Scientist: A phenylalanine on a helix sits at the heart of this site on a Carnobacterium MmcQ/YjbR family DNA-binding protein, and the binder is a nanobody.

The target sequence is: MKPEYQWIEKLIATLPGAEIVYKDAWQAFTFLIGGKIFAILGTSTGENLLTIKGDPARNEELKELYSDIIPGYHVNKTHWISAKLASPEIPQALLENSLEAAYFLVLGKLPKKVRAQFETEKD

The starting nanobody is: EVQLVESGGGLVQPGGSLTLSCAASGFTIKSLILAWYRQAPGKKRELVAYITSDGSTGYMKSVKGRFTISRDNAKNSVYLQMNSLRAEDTAVYYCAAFDVRTIERYWGQGTLVTVSS

Predicted structure:
């Protein structure tokens, strides 16, 4: 992951059970909890888009507030947004909060059996 | 109004224990994710532990096996039992309640835990 985006890797590392998997076909890092994707970092040329799952109403608010936050790229546009990482208008703290929210949103929808794996995970 | 109030912080020797409590008022915690965060001087706030509405928990690696998060929906409260405390656990501890749908996070004012010999 590029040095300027290592803060994403550091944040994901603090989230219990979260995993990072690079998808060659997508040219993207995927961020998963319990086998389900909650965010995607595109690494293709031009723009690095951070695509994040979120609540539809909150997603509409963010897209209204920030021109560099757009409907989710190649995903469901109601439940996902994409943020241009090079944007000077988007605070990193907002993206950090959105990533944590996405993690918990997806975590909360996992079957209880899957969630229990993280409670007993070795350290 | 909406409020989270932490208590139970203090000075403790290494190897000691503390129980942090957090009481919510102005809203019910039943459907929310509850969490404890901590912030040491000069460091970023970090997630220590979470507990989901149905009781599933997760812990940061350095506290797993030493800390236990729990919730009591009837008392509208969340707790953190901290055992085998170490100097690196010294921080201000914040209670948080999180509605994932709105990404709103309610924060307490924090309680200081100092682990010092």
């Amino acid at each position: 992951m590029k040095p300027e985006y290592q803060w994403i890797e550091k944040l994901i590392a603090t989230l219990p059970g979260a995993e990072i998997v690079y998808k060659d076909a997508w040219q993207a890092f995927t961020f998963l909890i319990g086998g389900k994707i909650f965010a995607i970092l595109g690494t293709s040329t031009g723009e690095n888009l951070l695509t994040i799952k979120g609540d539809p109403a909150r997603n509409e608010e963010l897209k209204e507030l920030y021109s560099d936050i757009i409907p989710g790229y190649h995903v469901n546009k109601t439940h996902w947004i994409s943020a241009k990482l090079a944007s000077p208008e988007i605070p990193q703290a907002l993206l950090e909060n959105s990533l944590e929210a996405a993690y918990f949103l997806v975590l909360g929808k996992l079957p209880k059996k899957v969630r229990a794996q993280f409670e007993t995970e070795k350290d | 109004e909406v409020q989270l109030v932490e208590s139970g912080g203090g000075l403790v020797q290494p190897g000691g224990s503390l129980t942090l409590s957090c009481a919510a008022s102005g809203f019910t915690i039943k459907s929310l994710i509850l969490a404890w965060y901590r912030q040491a001087p000069g460091k970023k706030r970090e997630l220590v532990a979470y507990i989901t509405s149905d009781g599933s928990t997760g812990y940061m690696k350095s506290v797993k096996g030493r800390f236990t998060i729990s919730r009591d929906n009837a008392k509208n409260s969340v707790y953190l039992q901290m055992n085998s405390l170490r100097a690196e656990d010294t921080a201000v501890y914040y209670c948080a309640a999180f509605d994932v749908r709105t990404i709103e996070r309610y924060w307490g004012q924090g309680t200081l835990v100092t682990v010092s010999s």

Colleague: That is target Phe104, which meets binder Ile33, Tyr50, Phe98 and Val100. Around it, binder Asp54 and Arg105 form salt bridges with target Arg115 and Glu100, respectively. Numbering is sequential along each chain, not an antibody scheme. Structures and binding outcomes alike are computed, not measured.

Scientist: In the first trial, what does Ile33Val/Gly58Tyr do to the interaction?

Colleague: Nothing notable is predicted, so the start remains the working design. In CDR1, Val33 still meets target Phe104, while CDR2's Tyr58 rests against target Pro16, which glycine only grazed. Binder Tyr50 gains a hydrogen bond to target Tyr103, but binder Tyr37 loses its bond to target Glu100.

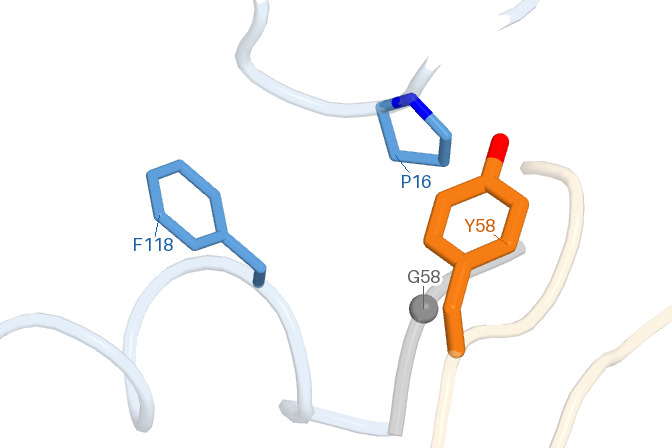
Gly58Tyr is shown with the old side chain gray, the new one orange, and target Pro16 and Phe118 blue. Dashes in these pictures mark polar contacts in a single prediction; the text counts only contacts that most of the models share.

Scientist: Would Tyr50Trp/Arg105Asn bind any differently?

Colleague: Yes, more weakly, by prediction. CDR2's Tyr50 lay against target Pro16, Phe104 and Leu107, and CDR3's Arg105 supplied a charge that asparagine lacks. The variant cannot be placed reliably, and either mutation could be responsible.

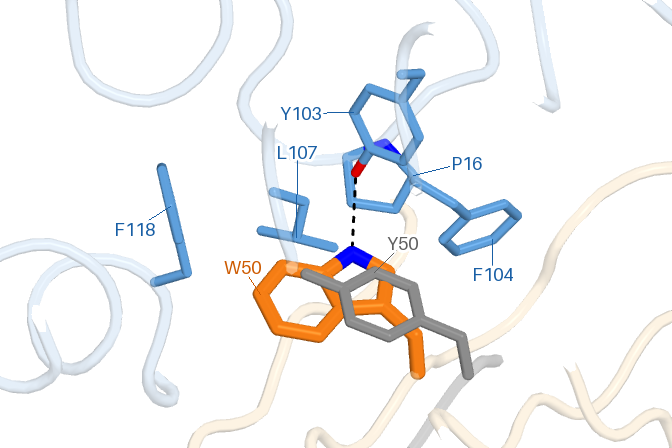
Tyr50Trp is shown with target Pro16, Tyr103, Phe104 and Leu107.

Scientist: Should I expect Tyr50Ala to boost binding?

Colleague: No, expect a steep decline. No dependable binding arrangement emerges, but a methyl group presumably cannot cover the hydrophobic patch that the tyrosine ring spanned.

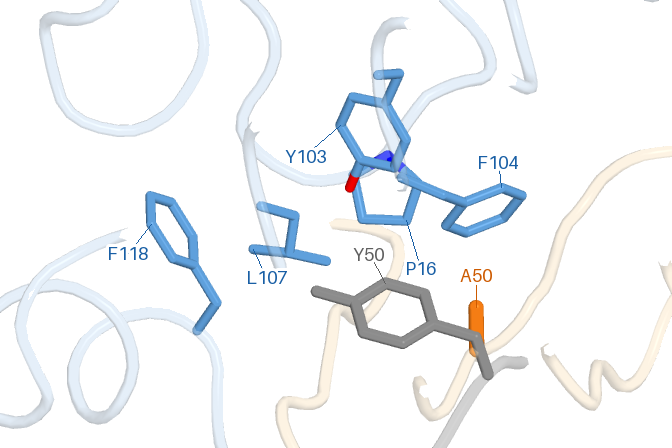
Tyr50Ala appears with target Pro16, Tyr103, Phe104 and Leu107.

Scientist: Does Ile33Met/Arg105Asn bind more poorly than the working design, or not?

Colleague: It is predicted to bind far more poorly. The mutations alter a contact with target Phe104 and remove the charge facing target Glu100. The new geometry is uncertain, and their effects cannot be separated.

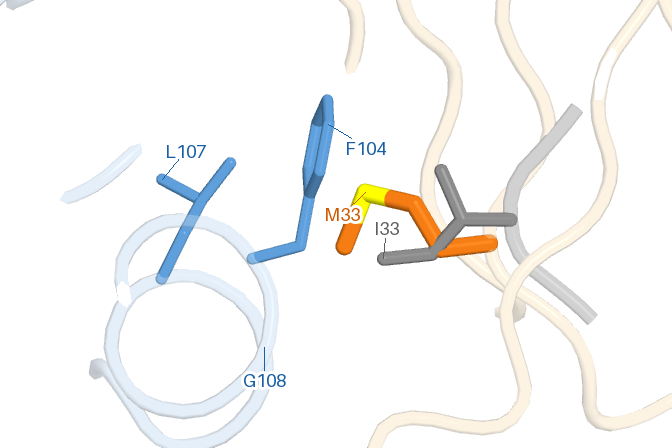
Ile33Met is shown with target Phe104, Leu107 and Gly108.

Scientist: What does Gly55Arg do to the interaction?

Colleague: The modelled interaction holds. This CDR2 glycine only brushed target Glu119, and arginine finds no lasting partner despite its complementary charge.

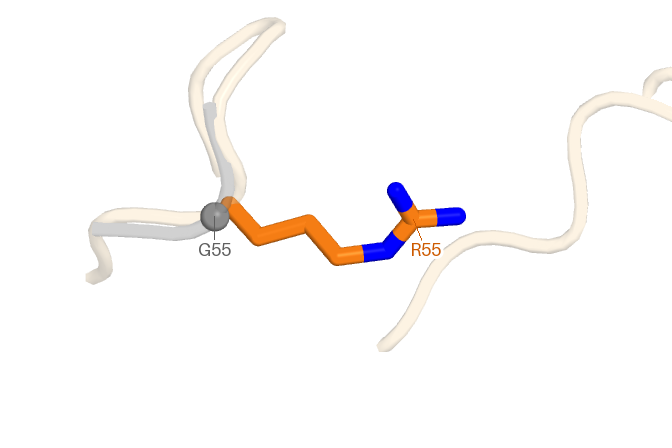
Gly55Arg has no target residue near enough to draw.

Scientist: Would Thr57Pro/Arg101Leu change binding?

Colleague: Yes, predicted binding weakens. CDR2's Pro57 presses against target Glu119, which threonine only skimmed, and CDR3's Leu101 keeps arginine's contact with target Asp55. These contacts do not explain the decline.

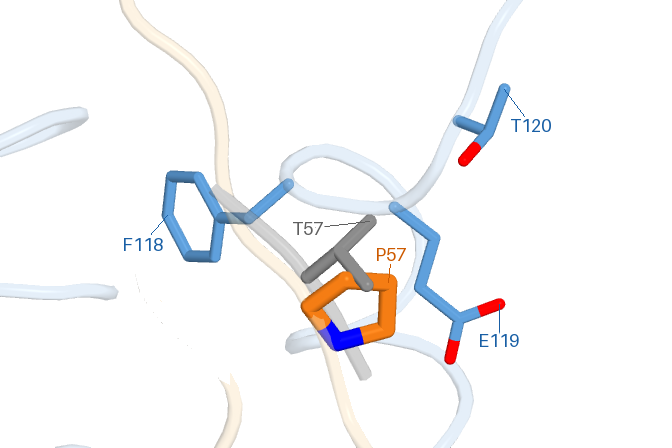
Thr57Pro appears with target Phe118, Glu119 and Thr120.

Scientist: Should I expect a boost from Asp54Tyr?

Colleague: No, expect a large drop. CDR2 loses the carboxylate that paired with target Arg115, a plausible cause, though where the tyrosine settles is unclear.

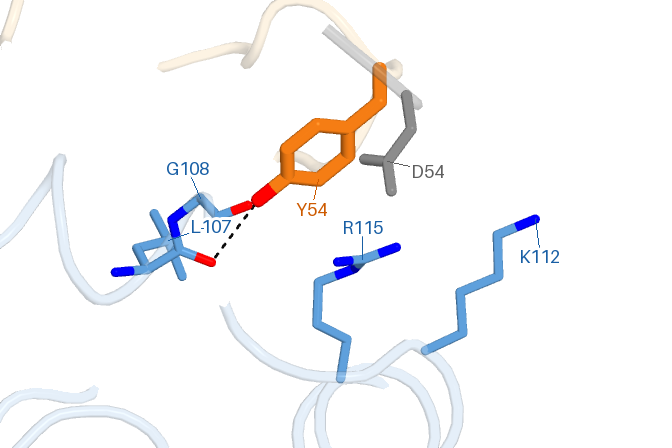
Asp54Tyr is shown with target Leu107, Gly108, Lys112 and Arg115.

Scientist: Is Ile33Val alone any weaker or stronger?

Colleague: Predicted binding is comparable. Valine is a carbon smaller than isoleucine but still reaches target Phe104, which apparently suffices.

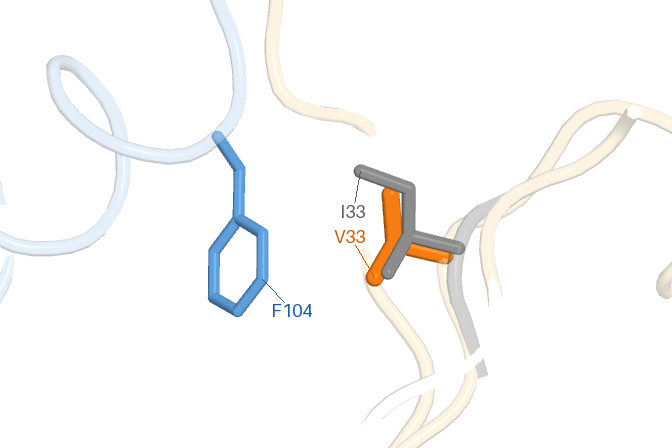
Ile33Val appears beside target Phe104.

Scientist: What does Val100Leu do to the interaction?

Colleague: Nothing notable is predicted. This CDR3 residue keeps target Leu105 but trades Phe104 for Gly108. Binder Leu47 picks up target Phe104 and other CDR3 contacts rearrange, so gains and losses may cancel.

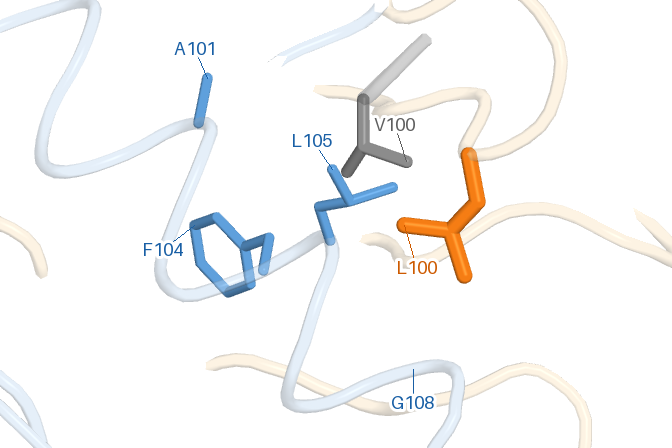
Val100Leu is shown with target Ala101, Phe104, Leu105 and Gly108.

Scientist: Would Asp54Asn bind any differently?

Colleague: Yes, more weakly in the prediction, with no trustworthy placement. Asparagine is about the size of aspartate but neutral, which suggests that the charge facing target Arg115 matters.

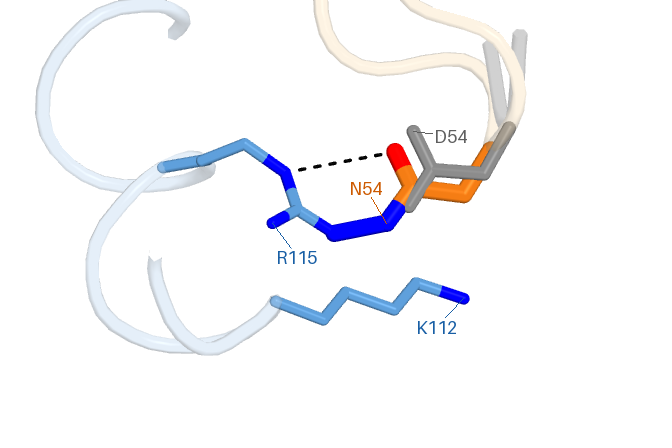
Asp54Asn appears with target Lys112 and Arg115.

Scientist: Should I expect Ile33Met/Asp54Trp to help?

Colleague: No, expect much weaker binding. Tryptophan cannot keep the salt bridge to target Arg115, and methionine changes the side chain against target Phe104. The new contacts are unresolved, and both mutations may contribute.

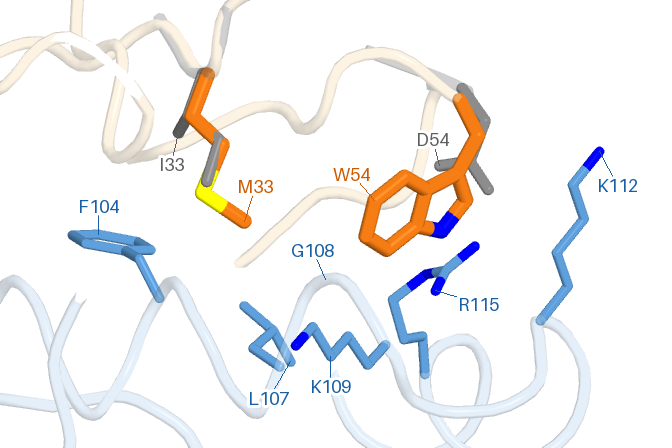
Ile33Met/Asp54Trp is laid onto the earlier design's pose, with target residues including Phe104 and Arg115.

Scientist: Does Tyr59Asp/Arg101Lys bind more poorly, or not?

Colleague: Computed binding is comparable, so the working design is still the start. CDR2's position 59 only grazes target Pro16 either way, and Lys101 preserves both the positive charge and the contact with target Asp55.

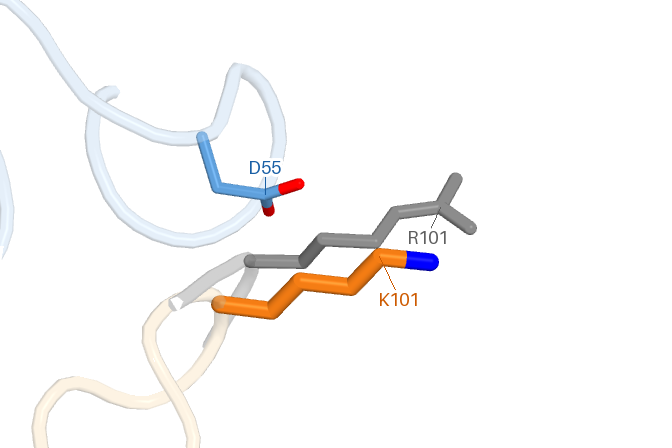
Arg101Lys appears beside target Asp55.

Scientist: What does Ile103Val do to the interaction?

Colleague: It tightens the predicted interaction and enters the working design. This CDR3 residue keeps target Arg58 and Ala101 and adds Asn97. The smaller branched side chain may nestle more easily against the helices.

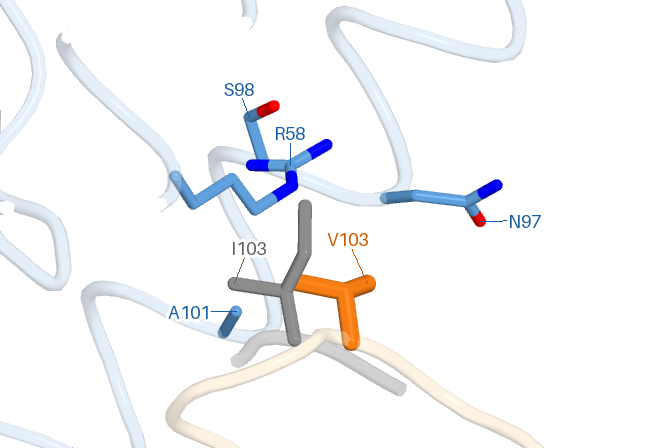
Ile103Val is shown with target Arg58, Asn97, Ser98 and Ala101.

Scientist: Would adding Val100Ile/Arg101Tyr change binding?

Colleague: Yes, predicted binding strengthens, and both mutations are carried forward. Ile100 retains target Phe104 and Leu105 and adds Ala101, while Tyr101 retains target Asp55 and adds Leu105. Fuller coverage of the helix's hydrophobic face may explain it, though neither mutation can be credited alone.

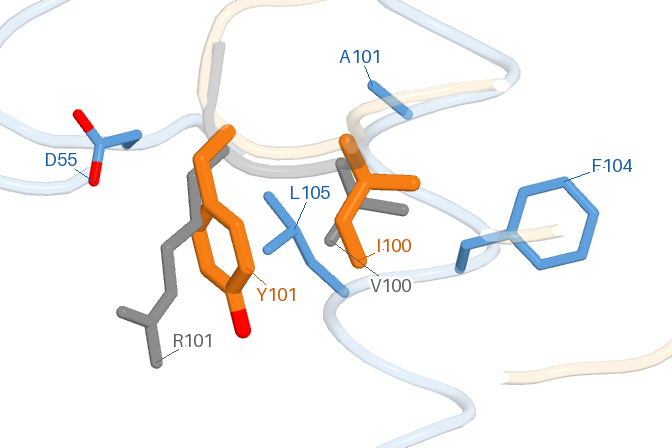
Val100Ile/Arg101Tyr appears with target Asp55, Ala101, Phe104 and Leu105.

Scientist: Should I expect a boost from Lys30Ser?

Colleague: No, expect no change, and it is not kept. Neither side chain at this CDR1 position steadily touches the target. Binder Lys64 gains a hydrogen bond to the backbone of target Glu121, without evident benefit.

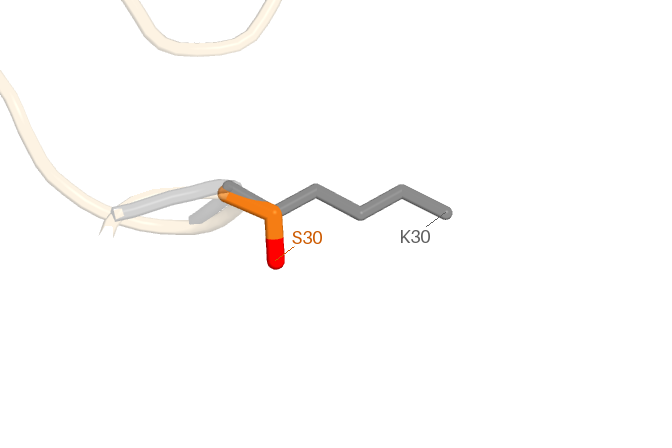
Lys30Ser has no target residue near enough to draw.

Scientist: On this working design, is Asp54Tyr any weaker or stronger?

Colleague: It is predicted to be far weaker. Tyr54 lies against target Gly108 and Arg115 and hydrogen-bonds to the backbone of target Leu107, but the salt bridge is gone. The nanobody shifts, gaining framework contacts through Tyr37, Lys44 and Leu47, while its Tyr50 loses the hydrogen bond to target Tyr103 and CDR3 loses some packing.

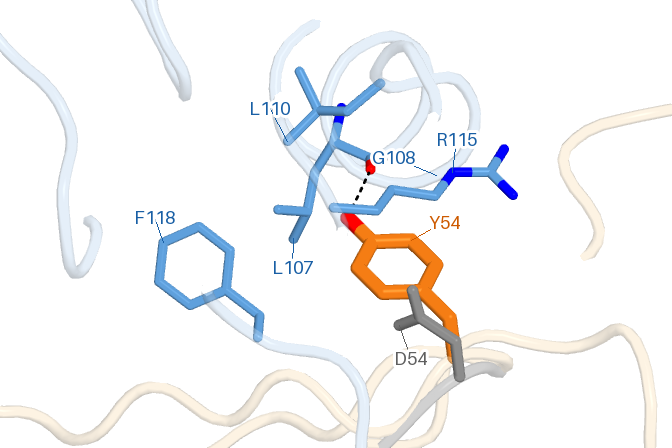
Asp54Tyr is shown with target Leu107, Gly108 and Arg115, the old binder laid onto the new pose.

Scientist: What does Asp54Tyr/Gly55Trp do to the interaction?

Colleague: It greatly loosens the modelled interaction. Tyr54 touches target Arg115 and hydrogen-bonds to the backbone of target Gly108, apparently a poor substitute for the salt bridge. Trp55, like glycine, hardly reaches target Glu119.

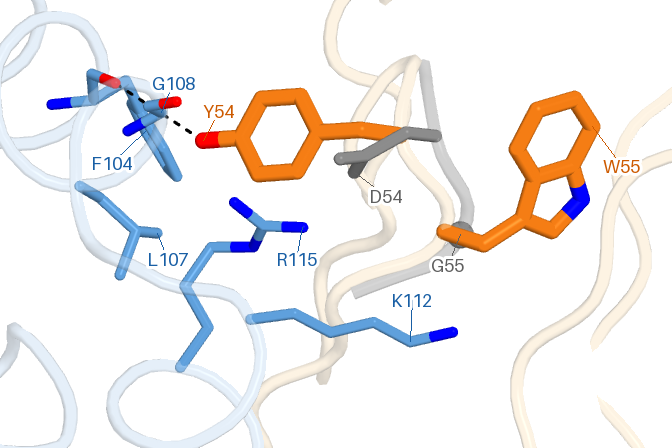
Asp54Tyr/Gly55Trp appears with target Phe104, Leu107, Gly108, Lys112 and Arg115.

Scientist: Would Thr102Val bind any differently?

Colleague: Yes, far more weakly, by prediction. This CDR3 threonine only brushed target Arg58, and valine only brushes target Asp55, so direct contacts do not explain it. The nanobody shifts, with the same gains and losses elsewhere as for Asp54Tyr. Perhaps the hydroxyl helps shape the loop.

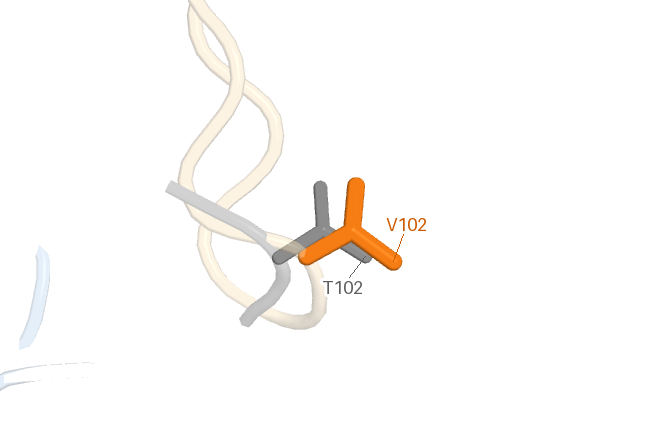
Thr102Val is shown with the old binder laid onto the new pose and no target residue near enough to draw.

Scientist: Should I expect Ile33Val/Thr57Lys to boost binding?

Colleague: Yes, a boost is predicted, and both join the working design. Val33 keeps target Phe104, Lys57 settles against target Glu119, which threonine only skimmed, and binder Lys64 hydrogen-bonds to the backbone of target Glu121. Lysine plausibly suits this acidic stretch, and Ile33Val alone was neutral earlier, but no trial isolates Thr57Lys.

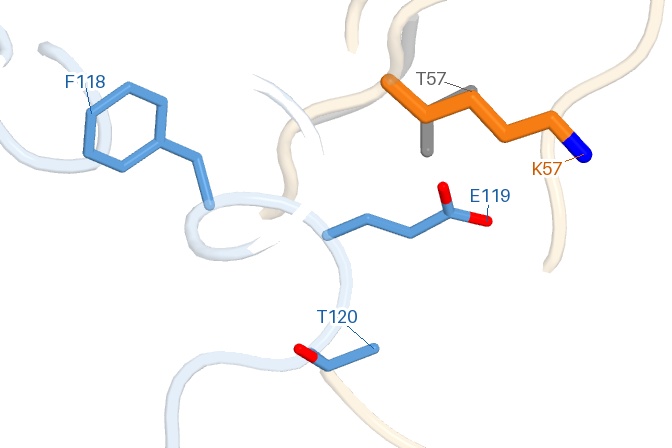
Thr57Lys appears with target Phe118, Glu119 and Thr120.

Scientist: Which design comes out best overall?

Colleague: The one carrying Ile33Val/Thr57Lys/Val100Ile/Arg101Tyr/Ile103Val. It is predicted to bind far better than the start, with a confidently modelled interface.

Its sequence is: EVQLVESGGGLVQPGGSLTLSCAASGFTIKSLVLAWYRQAPGKKRELVAYITSDGSKGYMKSVKGRFTISRDNAKNSVYLQMNSLRAEDTAVYYCAAFDIYTVERYWGQGTLVTVSS

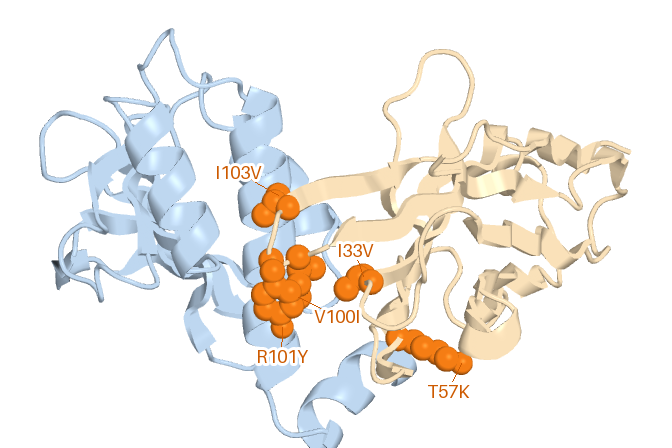
The whole final complex shows the target pale blue, the binder pale orange, and side chains that differ from the start as orange spheres.

Scientist: So what does this target want from a binder?

Colleague: The predictions favor hydrophobic cover for target Ala101, Phe104, Leu105 and Leu107. The binder supplies it with aromatic Tyr50 and Phe98, valine or isoleucine at 33, Ile100 together with Tyr101, and a compact Val103. Around that core they favor complementary charges: binder Asp54 against target Arg115 above all and, less certainly, binder Arg105 against target Glu100 and binder Lys57 near target Glu119.

They argue against neutral or bulky replacements for binder Asp54, cutting Tyr50 down to alanine, and swapping Thr102 for valine, even though that threonine scarcely meets the target.